The target was L-rhamnose mutarotase from Eubacteriales, or possibly one domain of it. This enzyme interconverts the α and β forms of L-rhamnose.

Target sequence: MRIGRVVKVKADMKERYKQLHAKPWAEVTKAIHDCNIKNFSIYLKGELLFSYFEYIGDNYAQDMKALDELTKDWLKETDQCQEPVEGALEGELWSVMEEVFYQE

Starting minibinder, 77 residues: QPSLSREERLARLRARRREIVRRGEEKFGPGAADYFAALAERARENPEAVSRLGDPEELMELARQYRQVQAAIERLQ

Predicted starting complex, target first:
């Protein structure tokens, strides 16, 4: 399962966001791996953050619940830097984008 | 349905909750009920950031339906 996402970074939090991701906490990198996430990247342009990852497991809901629990303190830090894009659905921070092209 | 007893309304709500869970488990795996419950708790704490990781729209719709049904059950108990 491929997931592409978009969120806004708050203008005064860009440097904080980049600093956090230059040296992610060891438990965060372990949790991402253990929850069957591969090829995780995040891109910044202007006020937009785009992320891509691949879920390779067999139980998405269980792994996402575990990931959320294992990374809750990290997500408190990153959530403070981010806000939903215009047109985001109710309760979304990151908006999932439609895949319009894929080549293996 | 104005003539349903409290017990009949609870039974219908619980059946809806089971169906929401069944649909979630079919598409997203056996952990769906636990995840929907965790997302419902998140919605009480921070309604703007329920899905912090960017979940598929179908999952988020089921999670929304789940917490609406769960809240209705709790009001009748």
């Amino acid at each position: 399962m491929r997931i592409g996402r978009v969120v806004k970074v708050k203008a005064d939090m860009k440097e904080r966001y980049k600093q956090l991701h230059a040296k992610p906490w060891a438990e965060v990198t372990k949790a991402i791996h253990d929850c069957n996430i591969k090829n995780f990247s995040i891109y910044l342009k202007g006020e937009l953050l785009f992320s891509y990852f691949e879920y390779i497991g067999d139980n998405y809901a269980q792994d996402m619940k575990a990931l959320d629990e294992l990374t809750k303190d990290w997500l408190k830090e990153t959530d403070q830097c981010q806000e939903p894009v215009e047109g985001a659905l109710e309760g979304e921070l990151w908006s999932v984008m439609e895949e319009v092209f894929y080549q293996e | 349905q104005p003539s349903l007893s409290r017990e009949e309304r609870l039974a219908r709500l619980r059946a809806r909750r089971r169906e929401i869970v069944r649909r979630g488990e079919e598409k997203f795996g056996p952990g769906a009920a636990d995840y929907f419950a965790a997302l419902a708790e998140r919605a009480r704490e921070n309604p703007e950031a329920v899905s912090r990781l960017g979940d598929p729209e179908e999952l988020m719709e089921l999670a929304r339906q789940y917490r609406q049904v769960q809240a209705a059950i709790e009001r009748l108990q």

The site lay along the target's helical stretch from Y60 to D79, together with N59 just before it, strand residue R5 and the loop around G91. The binder faced it with the end of helix 1, helix 2, the start of helix 3 and the loops between them. Binding was never measured, and every structure and outcome here was computed.

## Round 1

Variant P30→S had higher predicted affinity than the starting design. The proline, in the binder's first loop, had only rested against target N59. Serine hydrogen-bonded to N59 through both backbone and side chain, probably because it supplies an NH and a hydroxyl that proline lacks. This variant became the parent, the best design so far and the base for further edits.

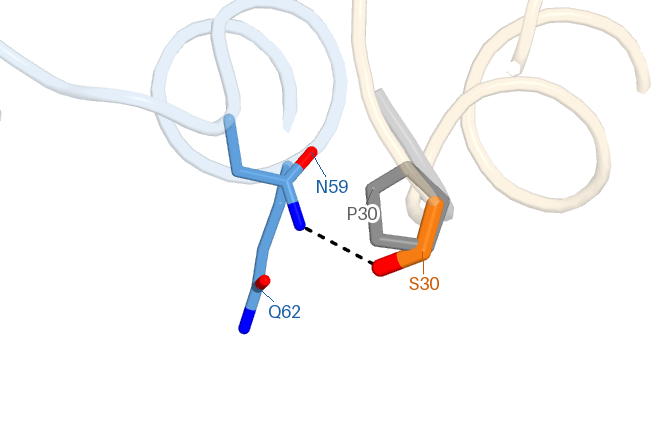
P30→S near target N59 and Q62, with the old side chain gray, the new one orange and target residues blue. These views use one predicted model apiece and draw its polar contacts as dashes; the text goes by what most predictions agree on, which may be fewer bonds.

## Round 2

When the binder took on G31→S/V50→A, its predicted engagement was severely impaired. The backbone of G31, at the start of helix 2, had bonded to target N59, while loop residue V50 had lain against target G91 and paired with its backbone. The variant could not be placed reliably, and the edits' effects could not be separated.

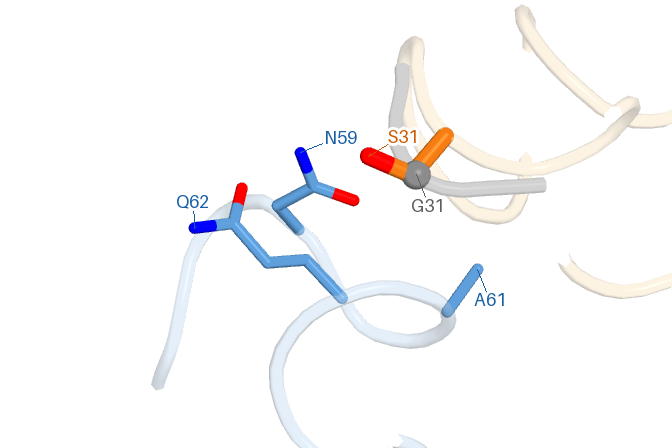
G31→S near target N59, A61 and Q62.

## Round 3

After A49→I/S51→A, the binder was expected to bind as before. Isoleucine reached target D79 and L93, where alanine had only grazed G91, but binder F28 lost its packing against target Y60. Position 51 kept its backbone bond to target G91, which needed no hydroxyl. Neither edit was kept.

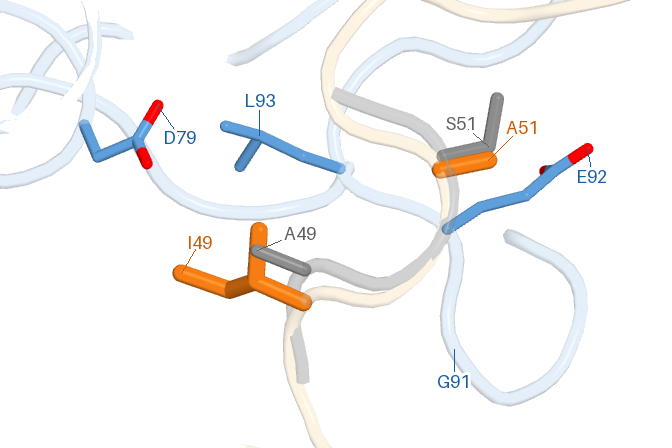
A49→I/S51→A near target D79, G91, E92 and L93.

## Round 4

Under R52→H, the modelled interaction was essentially unaffected. Histidine kept this loop position against target L75 and replaced the salt bridge to target D79 with a hydrogen bond and packing, apparently a fair exchange. Binder D55 no longer rested on target Y60. The parent kept arginine.

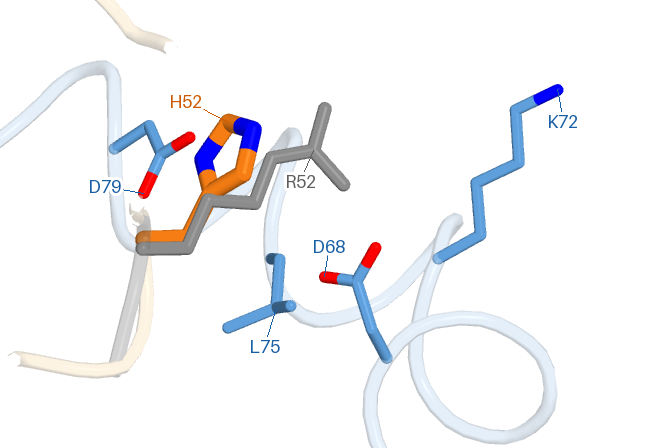
R52→H among target D68, K72, L75 and D79.

## Round 5

Variant G29→Q had far lower predicted affinity and no dependable binding geometry. The glycine had only brushed target D58 and N59, so lost contacts explained little. The short loop between the binder's first two helices may have needed a backbone shape that glycine adopts most easily.

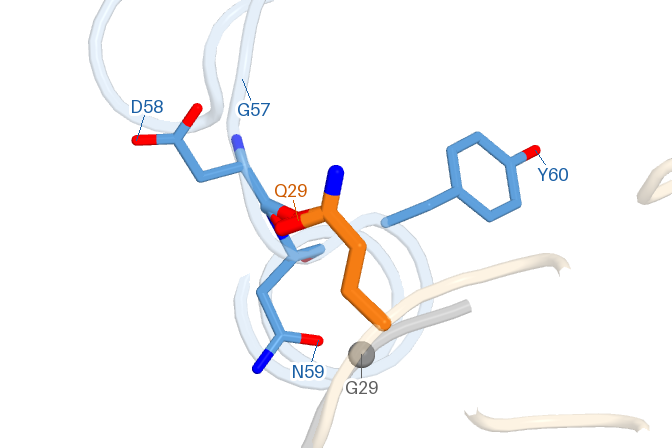
G29→Q beside target G57, D58, N59 and Y60.

## Round 6

With V50→S/L59→I, engagement was predicted to be impaired. Serine kept the backbone pairing with target G91 and added a hydrogen bond to it, but gave up valine's nonpolar contact. In helix 3, isoleucine still met target Y60, as leucine had. Lost packing was a plausible cause, although neither edit was tested alone.

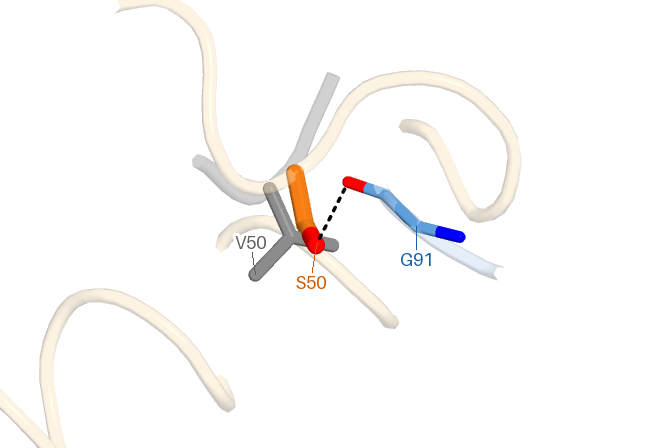
V50→S beside target G91.

## Round 7

After P56→M, the binder was predicted to bind more loosely. Proline, just before helix 3, had sat against target Y60, and methionine lay against target M1 and I3 instead. These contacts apparently did not make up for leaving Y60, or for losing proline's rigidity.

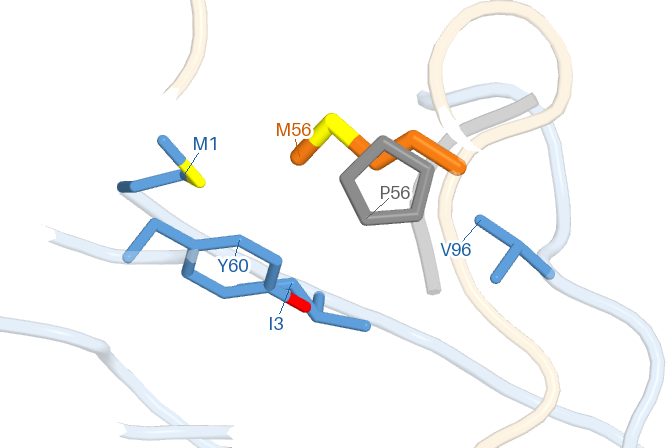
P56→M near target M1, I3, Y60 and V96.

## Round 8

Under G31→Y, the modelled interaction was strongly disfavoured, and the binder found no convincing placement. Glycine had brought its backbone within bonding distance of target N59. An aromatic ring probably left no room for so close an approach.

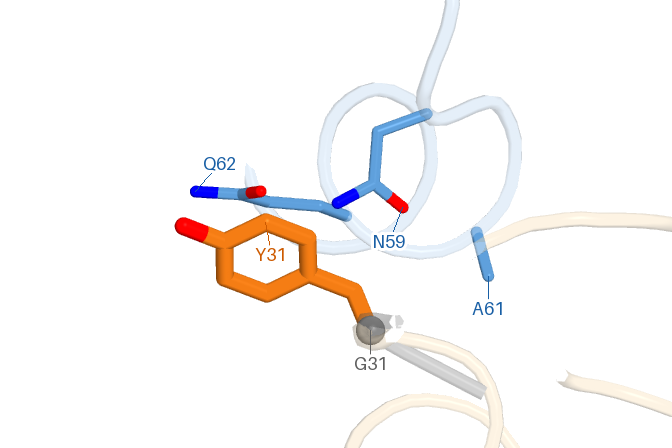
G31→Y, overlaid on the parent's pose, near target N59, A61 and Q62.

## Round 9

Variant L53→P had much lower predicted affinity. Leucine had nestled against target L67 and L75, with its backbone bonded to target R5, whereas proline merely skimmed R5. Binder V50 also lost its backbone pairing with target G91, and binder R52 let go of target L75 and D79. Proline's constrained backbone seemed to have distorted the surrounding loop.

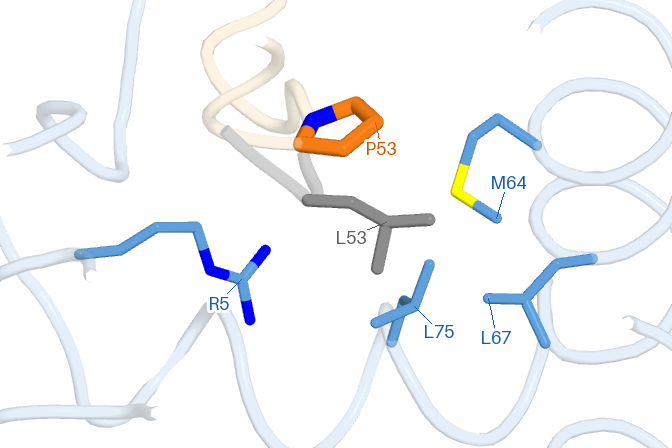
L53→P among target R5, M64, L67 and L75.

## Round 10

When the binder took on P47→L, its predicted engagement was badly impaired, leaving its position uncertain. The proline had made only glancing contact with target G91, too little to explain the result. It may have helped shape the loop after helix 2.

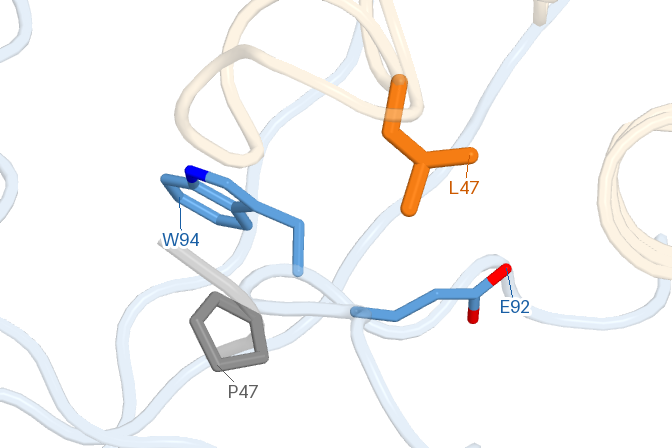
P47→L, overlaid on the parent's pose, near target E92 and W94.

## Round 11

After A32→N, the binder was expected to bind far more loosely, with no trustworthy pose. The alanine in helix 2 had scarcely reached target A61. Asparagine is larger, polar and less suited to helices, so crowding or a disturbed helix were possible causes.

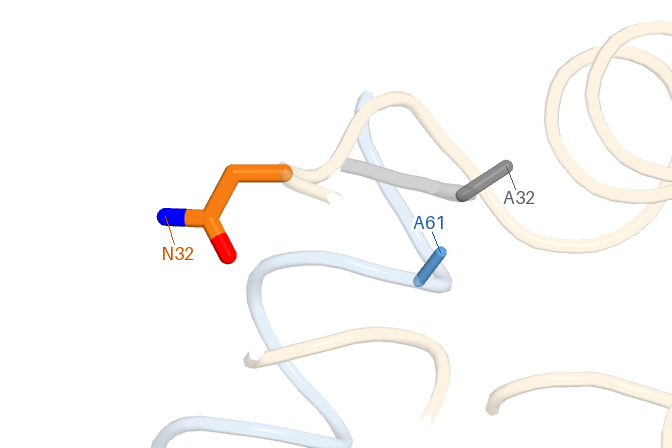
A32→N, overlaid on the parent's pose, beside target A61.

## Round 12

Under D34→E/P56→S, the modelled interaction was heavily disfavoured and no clear arrangement emerged. D34 in helix 2 had lain against target K65, and P56 against target Y60. The loss of proline echoed round 7, but the longer acidic side chain could also have contributed.

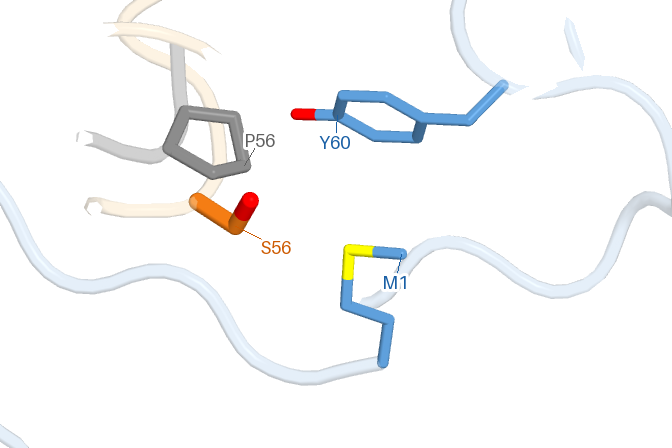
P56→S near target M1 and Y60.

## Round 13

Variant R42→I had far lower predicted affinity and could not be positioned with confidence. Arginine had reached from helix 2 to form a salt bridge with target D68. A short, uncharged side chain could not replace that link, which suggested that this acidic part of the site wanted a positive partner.

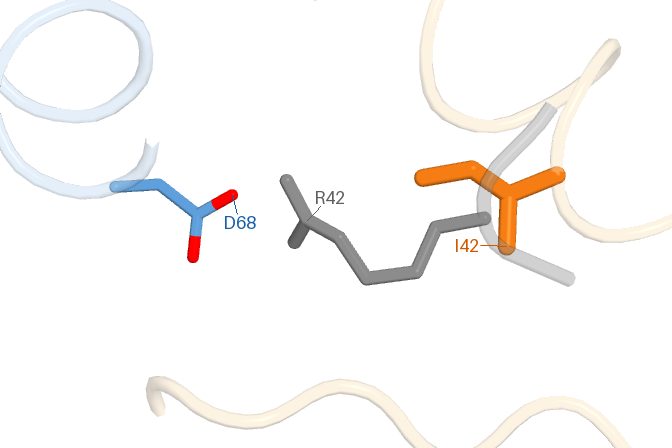
R42→I opposite target D68.

## Round 14

With F28→M/S30→A, predicted engagement was severely impaired and the pose was unresolved. F28, at the end of helix 1, had packed against target Y60 and bonded to the backbones of target Y60 and A61. S30 had bonded to target N59. Losing the ring, the hydroxyl or both may have unsettled this corner.

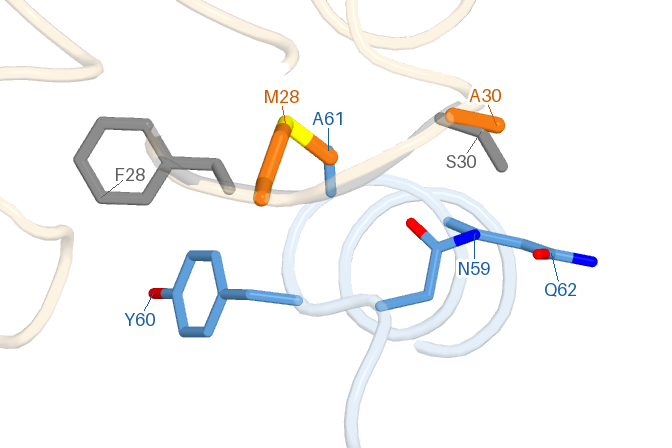
F28→M/S30→A, overlaid on the parent's pose, near target N59, Y60, A61 and Q62.

## Round 15

After A49→V/L59→R, the binder was predicted to bind much more loosely, without a reliable placement. A49 had lightly touched target G91, and L59 had leaned on target Y60. Because isoleucine at 49 had been tolerated in round 3, the charged arginine at a packing position was the likelier cause, though it was not isolated.

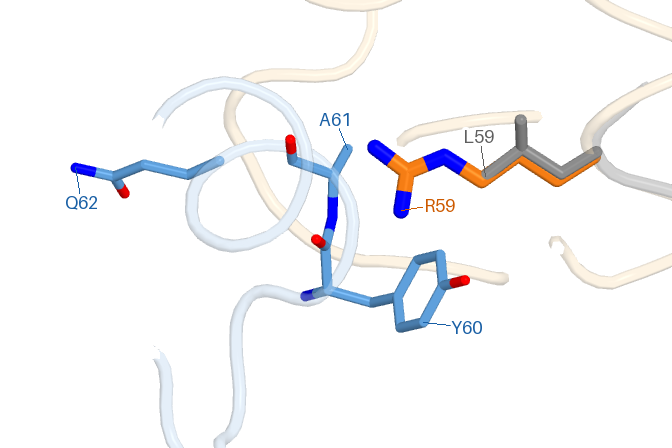
L59→R, overlaid on the parent's pose, near target Y60, A61 and Q62.

## Round 16

Under L53→Y, the modelled interaction was favoured. Tyrosine kept leucine's backbone bond to target R5 and its contacts with target L67 and L75, while also reaching M64 and hydrogen-bonding to T71. A larger ring with a polar tip appeared to suit this mostly nonpolar patch. Elsewhere, binder E57 gained contact with target L89, and binder D55 stopped resting on target Y60. This variant became the parent.

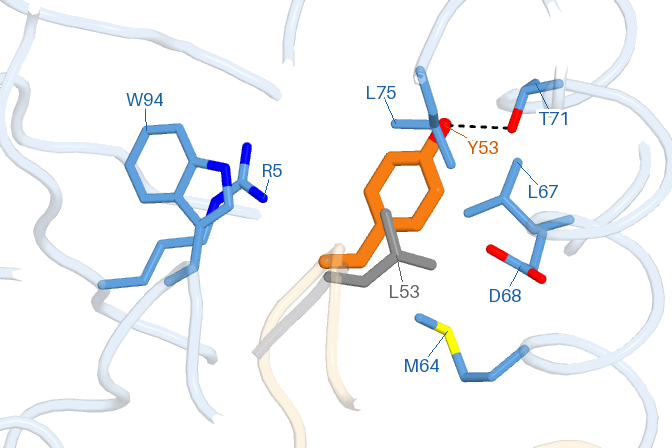
L53→Y among target R5, M64, L67, T71 and L75.

## Round 17

Variant A49→Y/M60→H had higher predicted affinity. Alanine had by then been resting on target L93, and tyrosine extended that contact to D79 and P84 while bonding to the backbone of Q82. In helix 3, methionine had hardly met target E90 and G91, whereas histidine lay against L89 and E92 and bonded to the backbone of E90.

These gains apparently outweighed the loss of binder F28's packing and binder D55's hydrogen bond, both with target Y60. Neither edit could be credited alone, and both passed into the new parent.

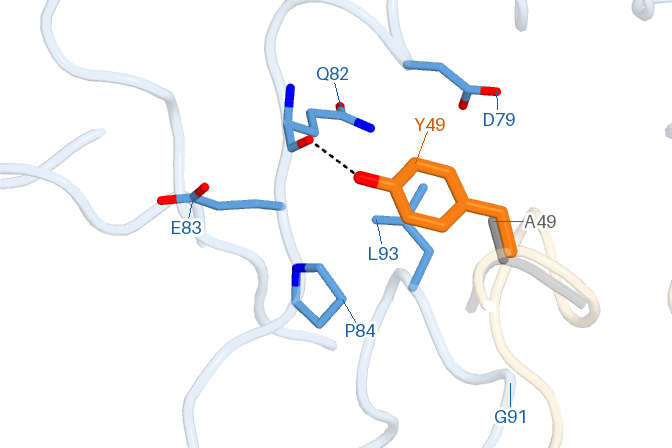
A49→Y near target D79, Q82, P84 and L93.

## Round 18

When the binder took on G31→H, its predicted engagement was greatly impaired. Histidine touched target Q62, but the backbones of binder positions 30 and 31 both lost their bonds to target N59. As with serine and tyrosine earlier, a side chain here may have obstructed the close approach that glycine allowed.

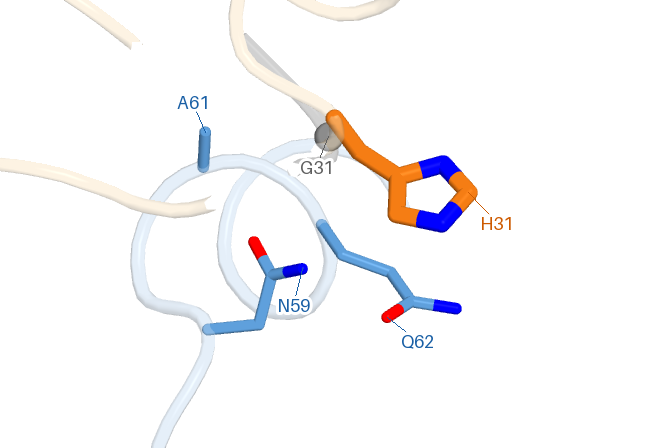
G31→H near target N59, A61 and Q62.

## Round 19

After R52→K, the binder was expected to bind as before. Lysine kept the salt bridge to target D79 and the contact with L75, and lay against D79 where arginine had touched D68. Like histidine, it offered D79 a polar partner while covering L75. The edit was not kept.

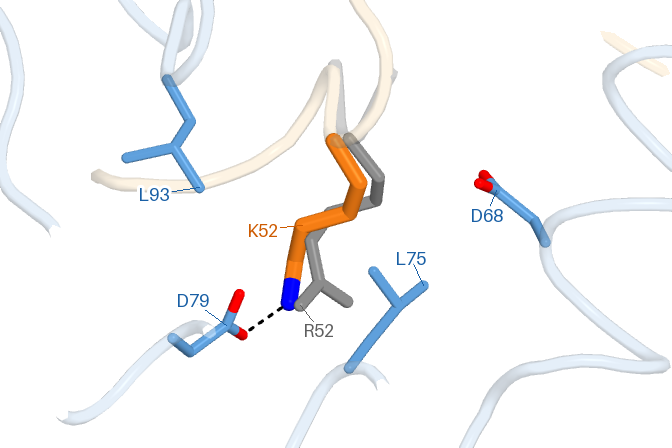
R52→K among target D68, L75, D79 and L93.

## The final design and the target's preferences

The best design came from round 17. It carried P30→S/A49→Y/L53→Y/M60→H, had a confidently modelled interface and was predicted to bind far better than the start.

Final sequence: QPSLSREERLARLRARRREIVRRGEEKFGSGAADYFAALAERARENPEYVSRYGDPEELHELARQYRQVQAAIERLQ

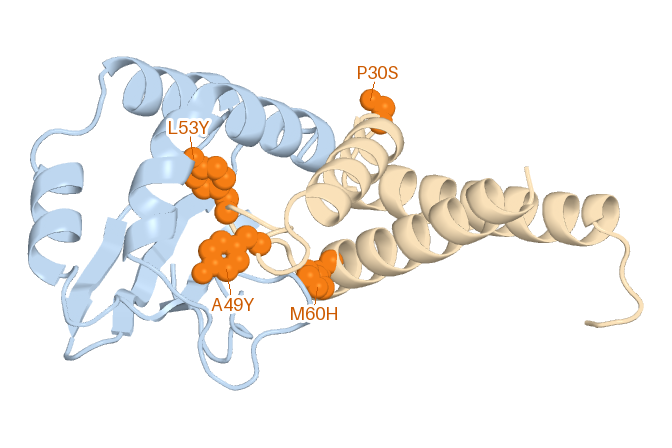
The final complex, with the target pale blue, the binder pale orange and side chains that differ from the start as orange spheres.

Around target N59, the predictions favoured a close, polar fit, with serine at binder position 30 and glycine at 31. Binder F28 held the backbone of target Y60 and A61, while D34, Y35 and A38 in helix 2 covered target K65. Binder P56 and L59 supplied nonpolar contact with target Y60, and every variant that changed either fared worse.

In the long loop, the predictions favoured tyrosine at binder position 53, filling the patch of target M64, L67 and L75 and bonding to T71. Binder V50 and S51 paired with the backbone of the target's G91 loop. Tyrosine at 49 and histidine at 60, favoured as a pair, widened the interface with side chains that could both pack and hydrogen-bond. The target's acidic residues appeared to need arginine at binder position 42, which bridged to D79 in the final model, while arginine, lysine or histidine served at 52.

The predictions argued against side chains at binder positions 29 and 31, asparagine at 32, a nonpolar residue at 42, proline at 53 and replacing the prolines at 47 and 56. Several of these positions made little contact with the target, so preserving the binder's local shape seemed to matter alongside adding contacts.